The starting design is a 78-residue minibinder that lays two helices against a bacterial STAS/SEC14 domain-containing protein. Every structure and outcome here is a computer prediction, not a measurement.

Target sequence: MSLNREWRHGEQQAWFEAPDILWARFRGAITLETSVWSCGVYREMADAQRFYLAADITDSHLSPESRRYLVDHAQAGWFLGVVYIGAAMEQKATTKSLMVGAMLSGGMRLDTAYVDSAEEARAWIARHREAAARTG

Starting binder: DEADAFELVVDLIFEEVERYFRKLREEEGMSPEEAARIAIRILYKYLYYALDDDDDDDDEELVEIFIEVLLERLRLLY

This is the structural model for those sequences.
Amino acid sequence: MSLNREWRHGEQQAWFEAPDILWARFRGAITLETSVWSCGVYREMADAQRFYLAADITDSHLSPESRRYLVDHAQAGWFLGVVYIGAAMEQKATTKSLMVGAMLSGGMRLDTAYVDSAEEARAWIARHREAAARTG
Amino acid sequence: DEADAFELVVDLIFEEVERYFRKLREEEGMSPEEAARIAIRILYKYLYYALDDDDDDDDEELVEIFIEVLLERLRLLY
């Protein structure tokens, strides 16, 4: 079963690519309202299946309250893995803290990668799927 | 530069570690030493993935340095 769905909230977009990739595109200042929206999208997807999140965060900035909301409400168990696309140095710091917070609250590992393009994100996801199949 | 980036990562991650440490102290009633040990043990388990920006083999050494910095900061909260 596959979901071919699209979500939008202002300049932010998310869309599902079968079998298990949720793409998200964030731009500009990411407000608390946007974080509430994105968690809603992730929760809706997680109700159906775990998924890879491939998040393009190029030229975006996560506000402190938005980061706090994501740490408090996003669940590591929703994701098979998370790939950030286009992160500058400050964004890597903020998203690493976000991933650590999620892992501390969830008590589980969450594999994360930083890449420069959607094509690289797909490659990482493909390798991750193969590694999981071999070990599991 | 890398020193500035390291400090930013330390600052932001310590915010999450401090919240968890305080949770252990306040909700579980742990001593500061016990809470710090548990918070760092869990963090050590996951920190390798949080600090890995590439396939650099030096990540294990960075994790050890990072852990010592976090422990030092936690001791200031005792």

The binder's first helix runs along the target from Met89 to Leu104, touching it with residues such as Ala5, Leu8, Leu12 and Tyr20. On that helix, Glu15 and Glu16 form salt bridges with the target's Arg67 and Arg68. The second helix sets Leu43 against target Val100, Tyr46 against Met103, Met108 and Arg109, and Asp53 against Lys96.

Each mutant is made from the running best and compared with it. Replacements are always in the binder, whose residues in this discussion are all numbered below 60; higher numbers belong to the target.

## Leu12 and Tyr46

Q: Does Leu12→Ala + Tyr46→Arg favour binding or disfavour it?

A: It is predicted to disfavour it. Leu12 normally rests on the target's Ala93 and Thr94, and Tyr46 on Met103, Met108 and Arg109. The mutant cannot be placed reliably. Alanine may leave a gap, and arginine would bring a positive charge near Arg109, but either could be responsible.

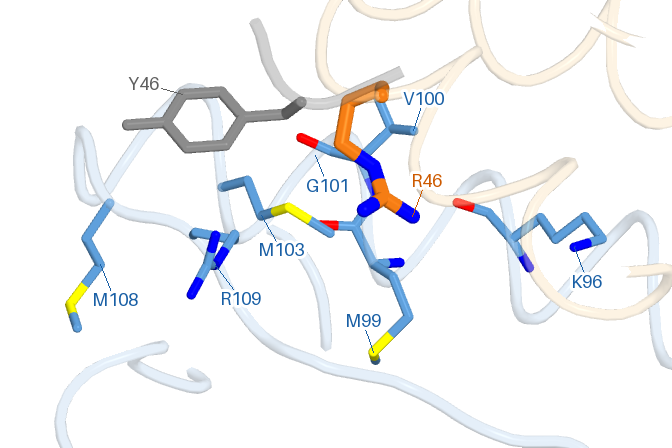
Tyr46→Arg laid onto the earlier pose near Met103, Met108 and Arg109, with the old side chain gray, the new one orange and target residues blue. The close-ups each come from a single predicted structure, whose polar contacts are dashed; only those that persist from model to model count as bonds in the text.

## Tyr49 and Ala50

Q: Can you tell me whether Tyr49→Glu + Ala50→Val damages the interface?

A: No, it likely benefits binding, and this mutant becomes the running best. Glu49 turns tyrosine's hydrogen bond with target Arg109 into a salt bridge, though it sits near the like-charged Asp111. Val50 keeps the backbone hydrogen bond to Lys96 and adds packing against Lys96, Val100 and Met103. Charge pairing and better nonpolar filling may both help.

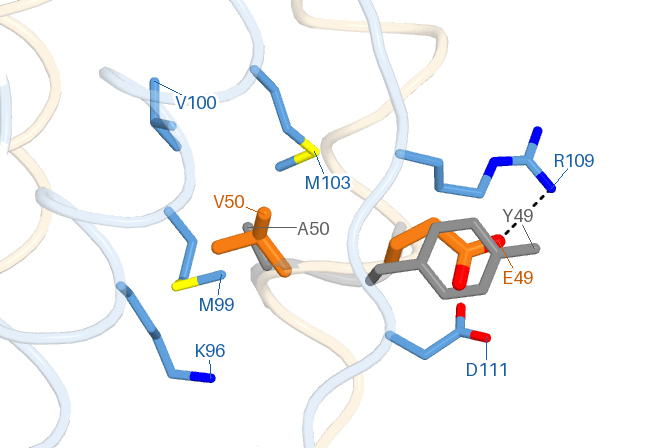
Tyr49→Glu + Ala50→Val beside target Lys96, Val100, Met103, Arg109 and Asp111.

## Val9

Q: Verdict on Val9→Ala?

A: Beneficial in the prediction, so it is carried forward. Both side chains touch the target's Ala93. Elsewhere on the first helix, Glu2 now reaches Met89, and Leu12 leaves Ala93 and gains Ser97. The smaller, helix-friendly alanine may let this helix settle more comfortably.

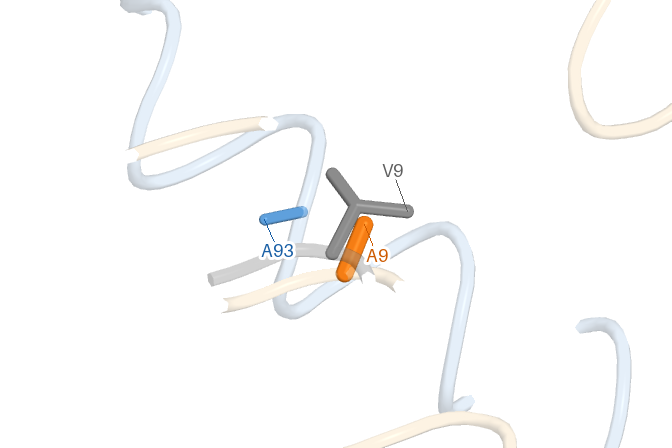
Val9→Ala opposite target Ala93.

## Ala5 and Tyr20

Q: Would Ala5→Trp + Tyr20→Val be considered an affinity-maturing change?

A: No, predicted affinity falls sharply. Ala5 lies against target Met89 and Tyr20 against Leu104, toward opposite ends of the first helix. No dependable pose remains. Tryptophan may be too bulky for its place, and valine too short to cover Leu104.

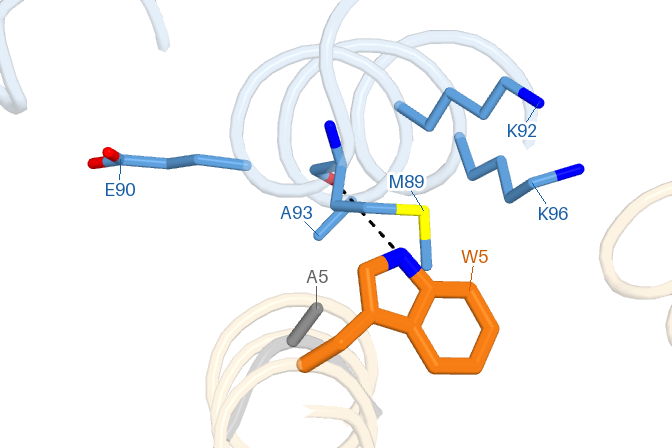
Ala5→Trp near target Met89, Glu90 and Ala93.

## Glu15 and Glu16

Q: Does Glu15→Asp + Glu16→Pro favour binding or disfavour it?

A: It strongly disfavours predicted binding. Both glutamates pair with the target's Arg67 and Arg68, and Glu16 also lies against Val71 and Gly101. Aspartate shortens one side chain, while proline removes the other's charge and tends to break a helix. That could explain why no convincing complex emerges.

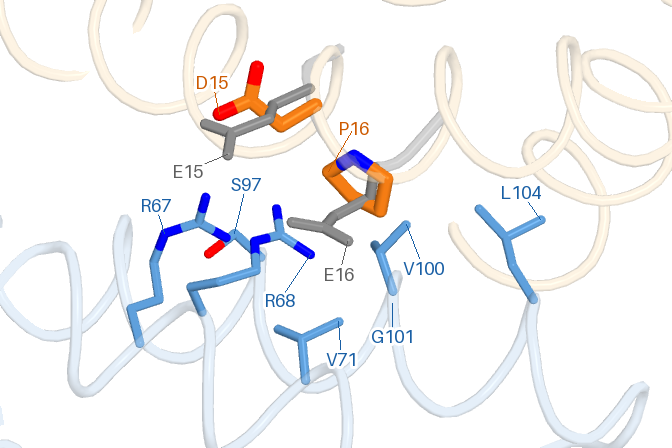
Glu15→Asp + Glu16→Pro laid onto the earlier pose beside target Arg67, Arg68 and Val71.

## Tyr20 and Glu49

Q: Can you tell me whether Tyr20→Val + Glu49→Asp damages the interface?

A: Yes, binding likely suffers badly. The mutant has no trustworthy pose. Valine again replaces the ring on target Leu104, and aspartate may be too short to keep the salt bridge to Arg109. Two heavy losses now share Tyr20→Val, which makes it suspect, though it is never tried alone.

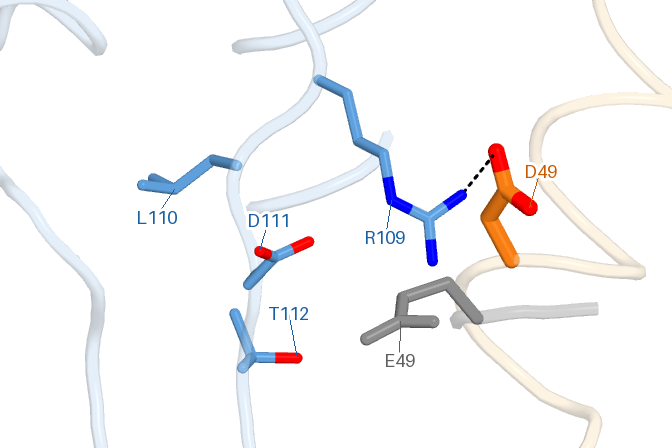
Glu49→Asp near target Arg109 and Asp111.

## Leu43

Q: Verdict on Leu43→Phe?

A: Strongly detrimental in the prediction. Leucine touches the target's Val100, whereas phenylalanine makes no lasting contact. The binder's Tyr46 shifts from Met108 and Arg109 toward Val100, and Glu49 loses its bridge to Arg109. The larger ring seems to disturb how the second helix sits, even though it is just as nonpolar.

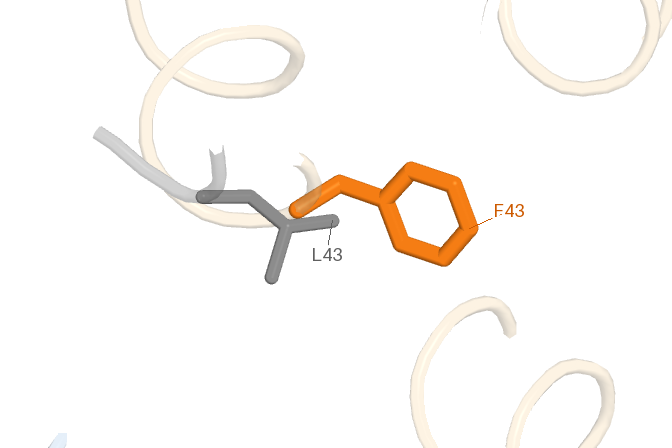
Leu43→Phe, with the old binder laid onto the new pose and no target residue close enough to be drawn.

## Glu16

Q: Would Glu16→Val be considered an affinity-maturing change?

A: No, it erodes predicted affinity. Valine keeps contact with target Val71 and picks up Ser97 and Val100, but gives up Gly101 and the salt bridges to Arg67 and Arg68. The binder's Leu12 also slips off Ser97. This lone replacement suggests that nonpolar packing cannot repay the lost charge pairing here.

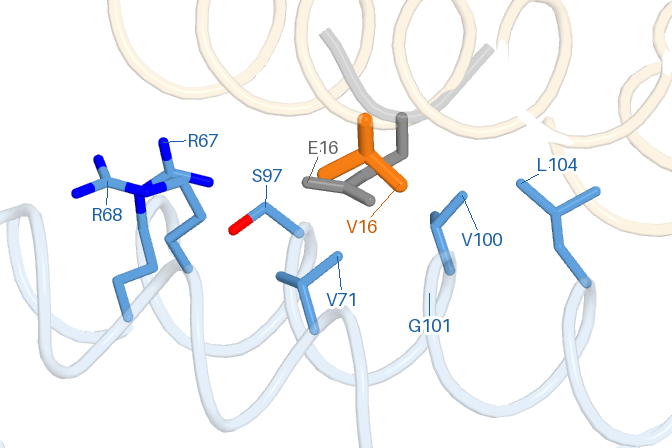
Glu16→Val among target Arg67, Arg68, Val71, Ser97 and Val100.

## Leu43 and Tyr46

Q: Does Leu43→Arg + Tyr46→Ala favour binding or disfavour it?

A: It is expected to disfavour it heavily. Arginine brings a charge to the spot facing target Val100. Alanine removes the ring that lies on Met103, Met108 and Arg109, along with its hydrogen bond to the Arg109 backbone. The binder's placement becomes uncertain, plausibly because this largely nonpolar patch loses its matching surface.

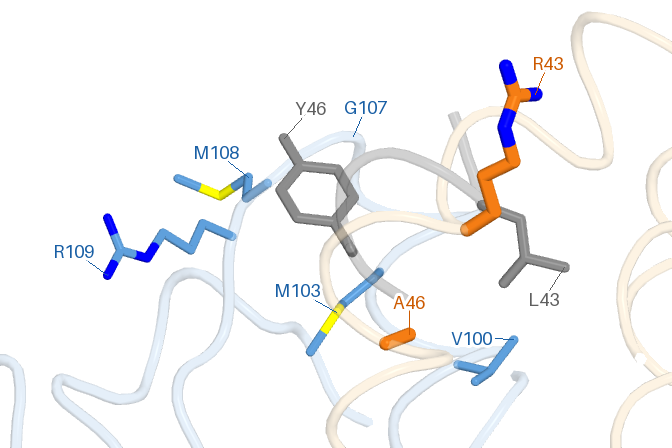
Leu43→Arg + Tyr46→Ala near target Val100, Met103, Met108 and Arg109.

## Asp1 and Glu15

Q: Can you tell me whether Asp1→Val + Glu15→Leu damages the interface?

A: Yes, binding likely suffers. Position 1, at the binder's loose end, only grazes target Met89 either way. Leu15 forfeits the salt bridges to Arg67 and Arg68 and merely brushes Arg67, while Tyr46 loses its packing on Met108 and Arg109. The missing acid at 15 looks the likelier cause.

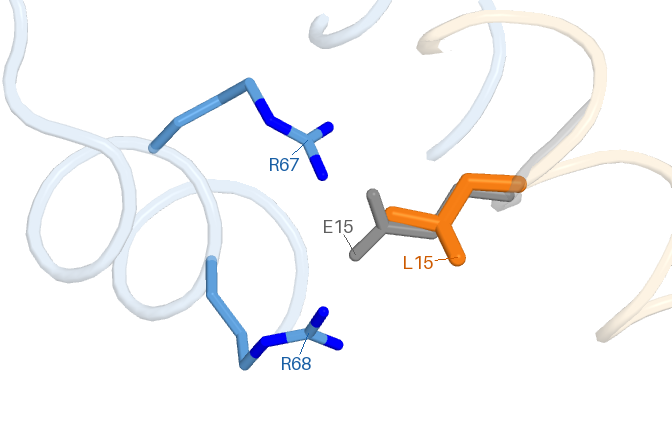
Glu15→Leu beside target Arg67 and Arg68.

## Glu49 and Leu51

Q: Verdict on Glu49→Lys + Leu51→Tyr?

A: Highly beneficial in the prediction, giving a new running best. Glu49 pairs with target Arg109 but sits close to Asp111. Lys49 pairs with Asp111 instead, and its long chain lies along Met103, Arg109 and Leu110. Tyr51 rests on Lys96, which leucine hardly reaches.

Val50 loses its backbone hydrogen bond to Lys96, but Tyr46 trades packing on Arg109 for Leu104 and hydrogen-bonds to the Met108 backbone. With both charges on offer, this part of the target may suit lysine's reach better, although the two replacements share the credit.

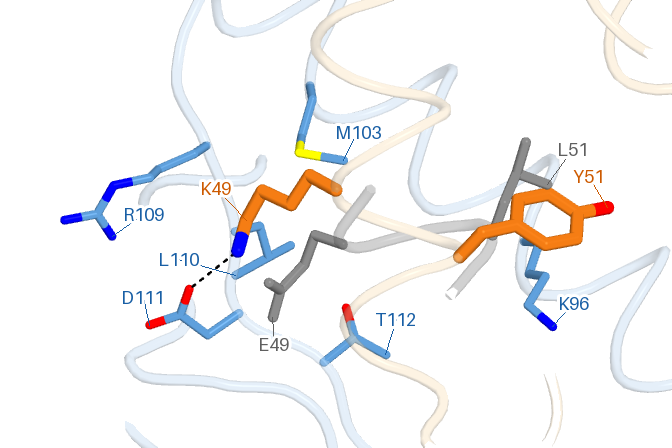
Glu49→Lys + Leu51→Tyr beside target Lys96, Met103, Arg109, Leu110 and Asp111.

## Tyr46

Q: Would Tyr46→Phe be considered an affinity-maturing change?

A: No, predicted affinity stays about flat, and the running best keeps its tyrosine. Phenylalanine covers the same target residues, Met103, Leu104 and Met108, without the hydrogen bond to the Met108 backbone. The ring therefore appears to matter more than its hydroxyl.

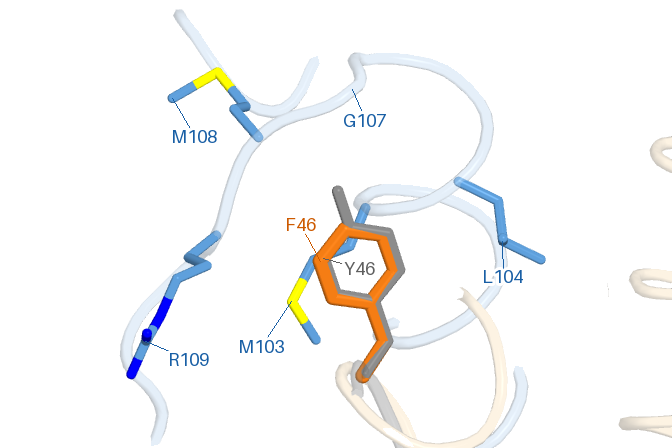
Tyr46→Phe against target Met103, Leu104 and Met108.

## Glu15 and Asp53

Q: Does Glu15→Met + Asp53→Glu favour binding or disfavour it?

A: It disfavours modelled binding. Methionine only skims the target's Arg67 and Arg68. In the running best, Asp53 hydrogen-bonds to the backbone of Thr112 on a target strand; the longer glutamate touches Thr112 but loses that bond. The binder's Asp54 also stops packing against Lys96 and Tyr114. Losses on either helix could outweigh the relief of moving an acid away from Asp111.

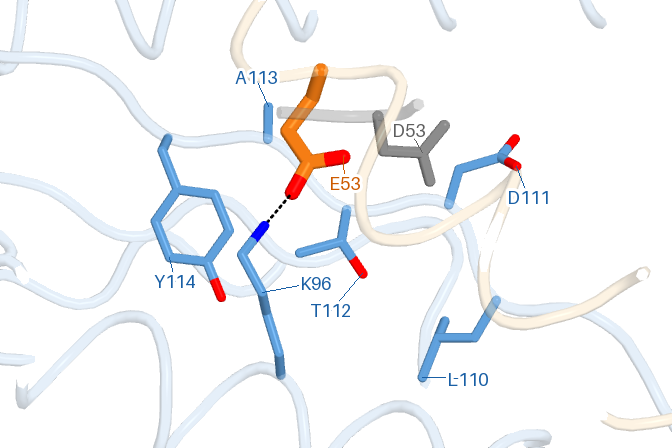
Asp53→Glu near target Asp111, Thr112 and Tyr114.

## Leu8 and Tyr51

Q: Can you tell me whether Leu8→Asn + Tyr51→Gln damages the interface?

A: Yes, binding likely suffers severely. Leu8 spans the target's Glu90 and Ala93, while asparagine keeps only Ala93. Gln51 has no stable hold on Lys96, and Tyr46 loses both Leu104 and its bond to Met108. Polar amides seem poor substitutes for these packing surfaces.

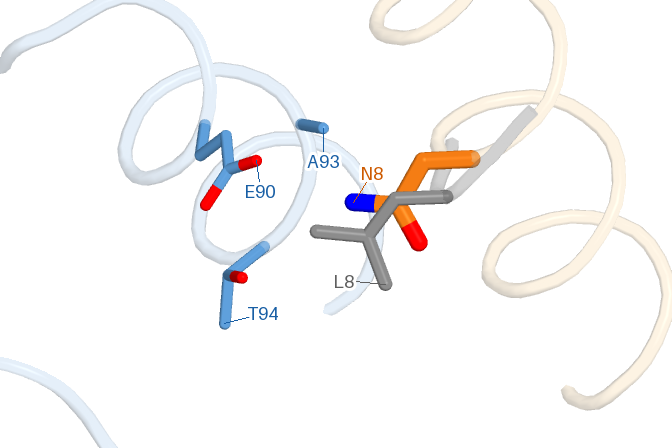
Leu8→Asn near target Glu90, Ala93 and Thr94.

## Tyr51 and Asp54

Q: Verdict on Tyr51→Ser + Asp54→Phe?

A: Very detrimental in the prediction. Serine loses the ring's contact with target Lys96. Asp54, in the loop after the second helix, forms salt bridges with Lys92 and Lys96 and touches Tyr114; phenylalanine retains only packing on Lys96. The binder's Asp53 takes up a bridge to Lys96, but Tyr46 comes away from Leu104 and Met108. The lysines probably prefer an acid at 54.

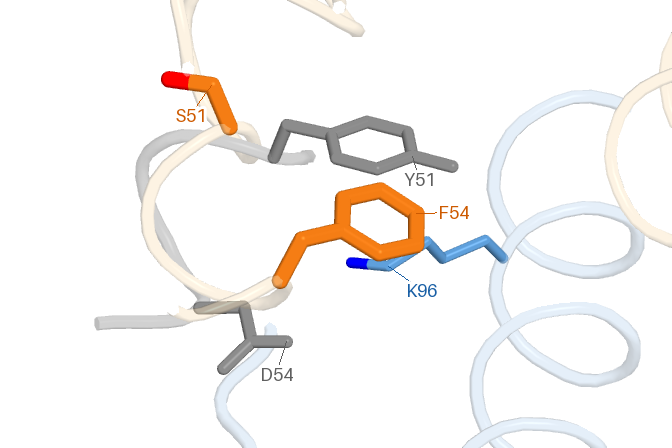
Tyr51→Ser + Asp54→Phe near target Lys96, with the old binder laid onto the new pose.

## Glu15 and Tyr51

Q: Would Glu15→Asp + Tyr51→Trp be considered an affinity-maturing change?

A: No, computed affinity drops steeply. Asp15 keeps the charge but loses the salt bridges, only just reaching target Arg67. Trp51 still lies on Lys96, yet Tyr46 leaves Leu104 and Lys49 leaves Leu110. The short acid may be to blame, or the larger ring may shift the second helix.

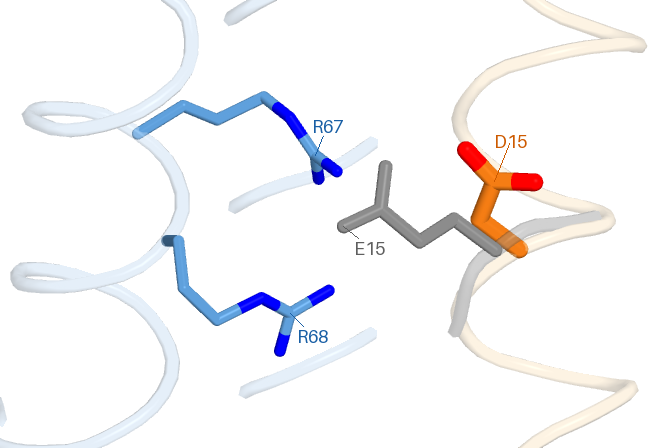
Glu15→Asp opposite target Arg67 and Arg68.

## Ala5 and Lys23

Q: Does Ala5→Val + Lys23→Arg favour binding or disfavour it?

A: It favours predicted binding, and both replacements join the running best. Val5 touches target Met89, as alanine does, perhaps filling the space a little better. Arg23 brushes Leu104 and Ser105, where lysine has no consistent contact, while Ala9 eases away from Ala93. These small shifts do not clearly explain the gain.

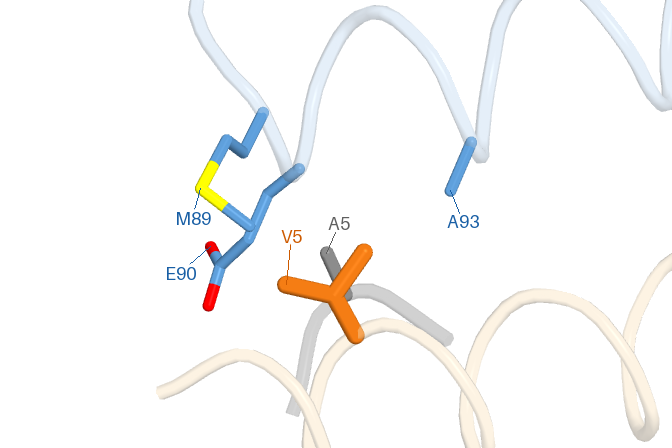
Ala5→Val beside target Met89, Glu90 and Ala93.

## Glu15 and Asp56

Q: Can you tell me whether Glu15→Asp + Asp56→Ala damages the interface?

A: Yes, binding likely suffers greatly. Asp15 manages a salt bridge to target Arg67 but loses Arg68. Ala56 gives up the bridge to Lys92, and the neighbouring Asp57 loses its own to Lys96. Charge pairing weakens at separate sites, so the cost cannot be assigned to one replacement.

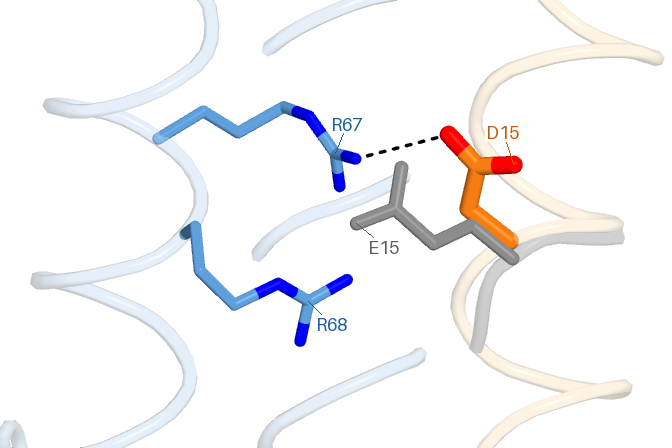
Glu15→Asp near target Arg67 and Arg68.

## Ala9 and Leu43

Q: Verdict on Ala9→Asp + Leu43→Tyr?

A: Sharply detrimental in the prediction. Ala9 and Leu43 now only lightly touch the target's Ala93 and Val100, yet the mutant finds no credible pose. Aspartate may be costly to bury beside Ala93, and tyrosine may upset the second helix as phenylalanine seems to. A light contact does not necessarily mean room to spare.

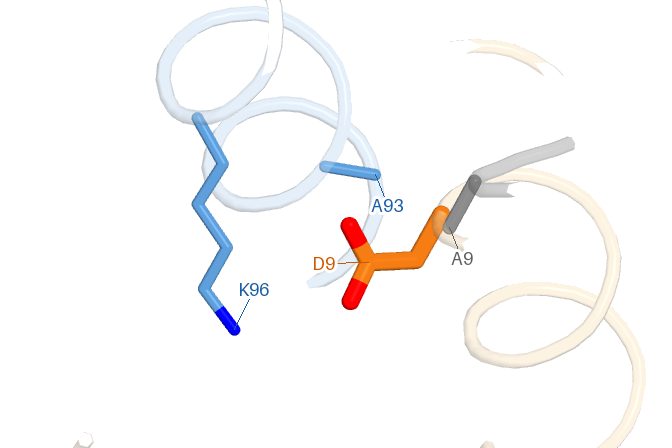
Ala9→Asp near target Ala93 and Lys96.

## What the target wants

The best design overall carries Ala5→Val + Val9→Ala + Lys23→Arg + Tyr49→Lys + Ala50→Val + Leu51→Tyr. It is predicted to bind far better than the start, with a confidently modelled interface.

Final binder: DEADVFELAVDLIFEEVERYFRRLREEEGMSPEEAARIAIRILYKYLYKVYDDDDDDDDEELVEIFIEVLLERLRLLY

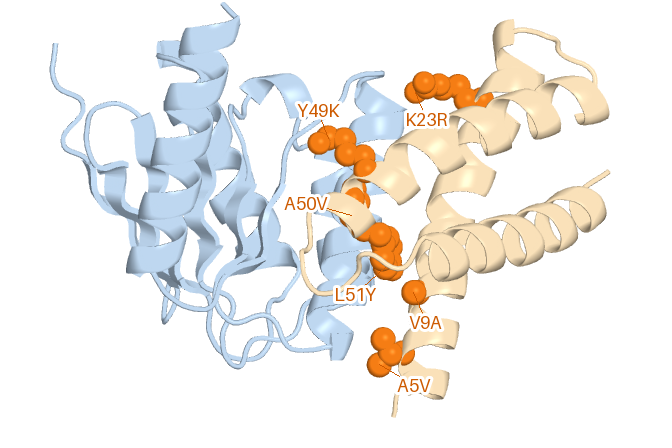
The final complex, with the target pale blue, the binder pale orange and the side chains that differ from the start as orange spheres.

The predictions favour a close-fitting nonpolar face along the target's helical stretch from Met89 to Leu104. On the binder, that means valine at 5 and 50, alanine at 9, leucine at 8, 12 and 43, and tyrosine at 20. Position 46 appears to need an aromatic ring against Met103, Leu104 and Met108, with tyrosine and phenylalanine serving about equally.

Around that face, they favour charges of the right sign and reach. Glutamates at 15 and 16 meet the target's Arg67 and Arg68, and lysine at 49 meets Asp111. Aspartate at 53 hydrogen-bonds to Thr112, while aspartates at 54, 56 and 57 pair with Lys92 and Lys96. Tyrosine at 51 adds packing on Lys96.

They disfavour bulky rings at 5 and 43, charges at 9, 43 and 46, valine at 20, polar substitutes at 8 and 51, and shortening or neutralising the acids that face the target's arginines and lysines. Most of this evidence comes from paired replacements. The firmest single-position lessons are to keep 9 small, keep leucine rather than phenylalanine at 43, and keep the glutamate at 16.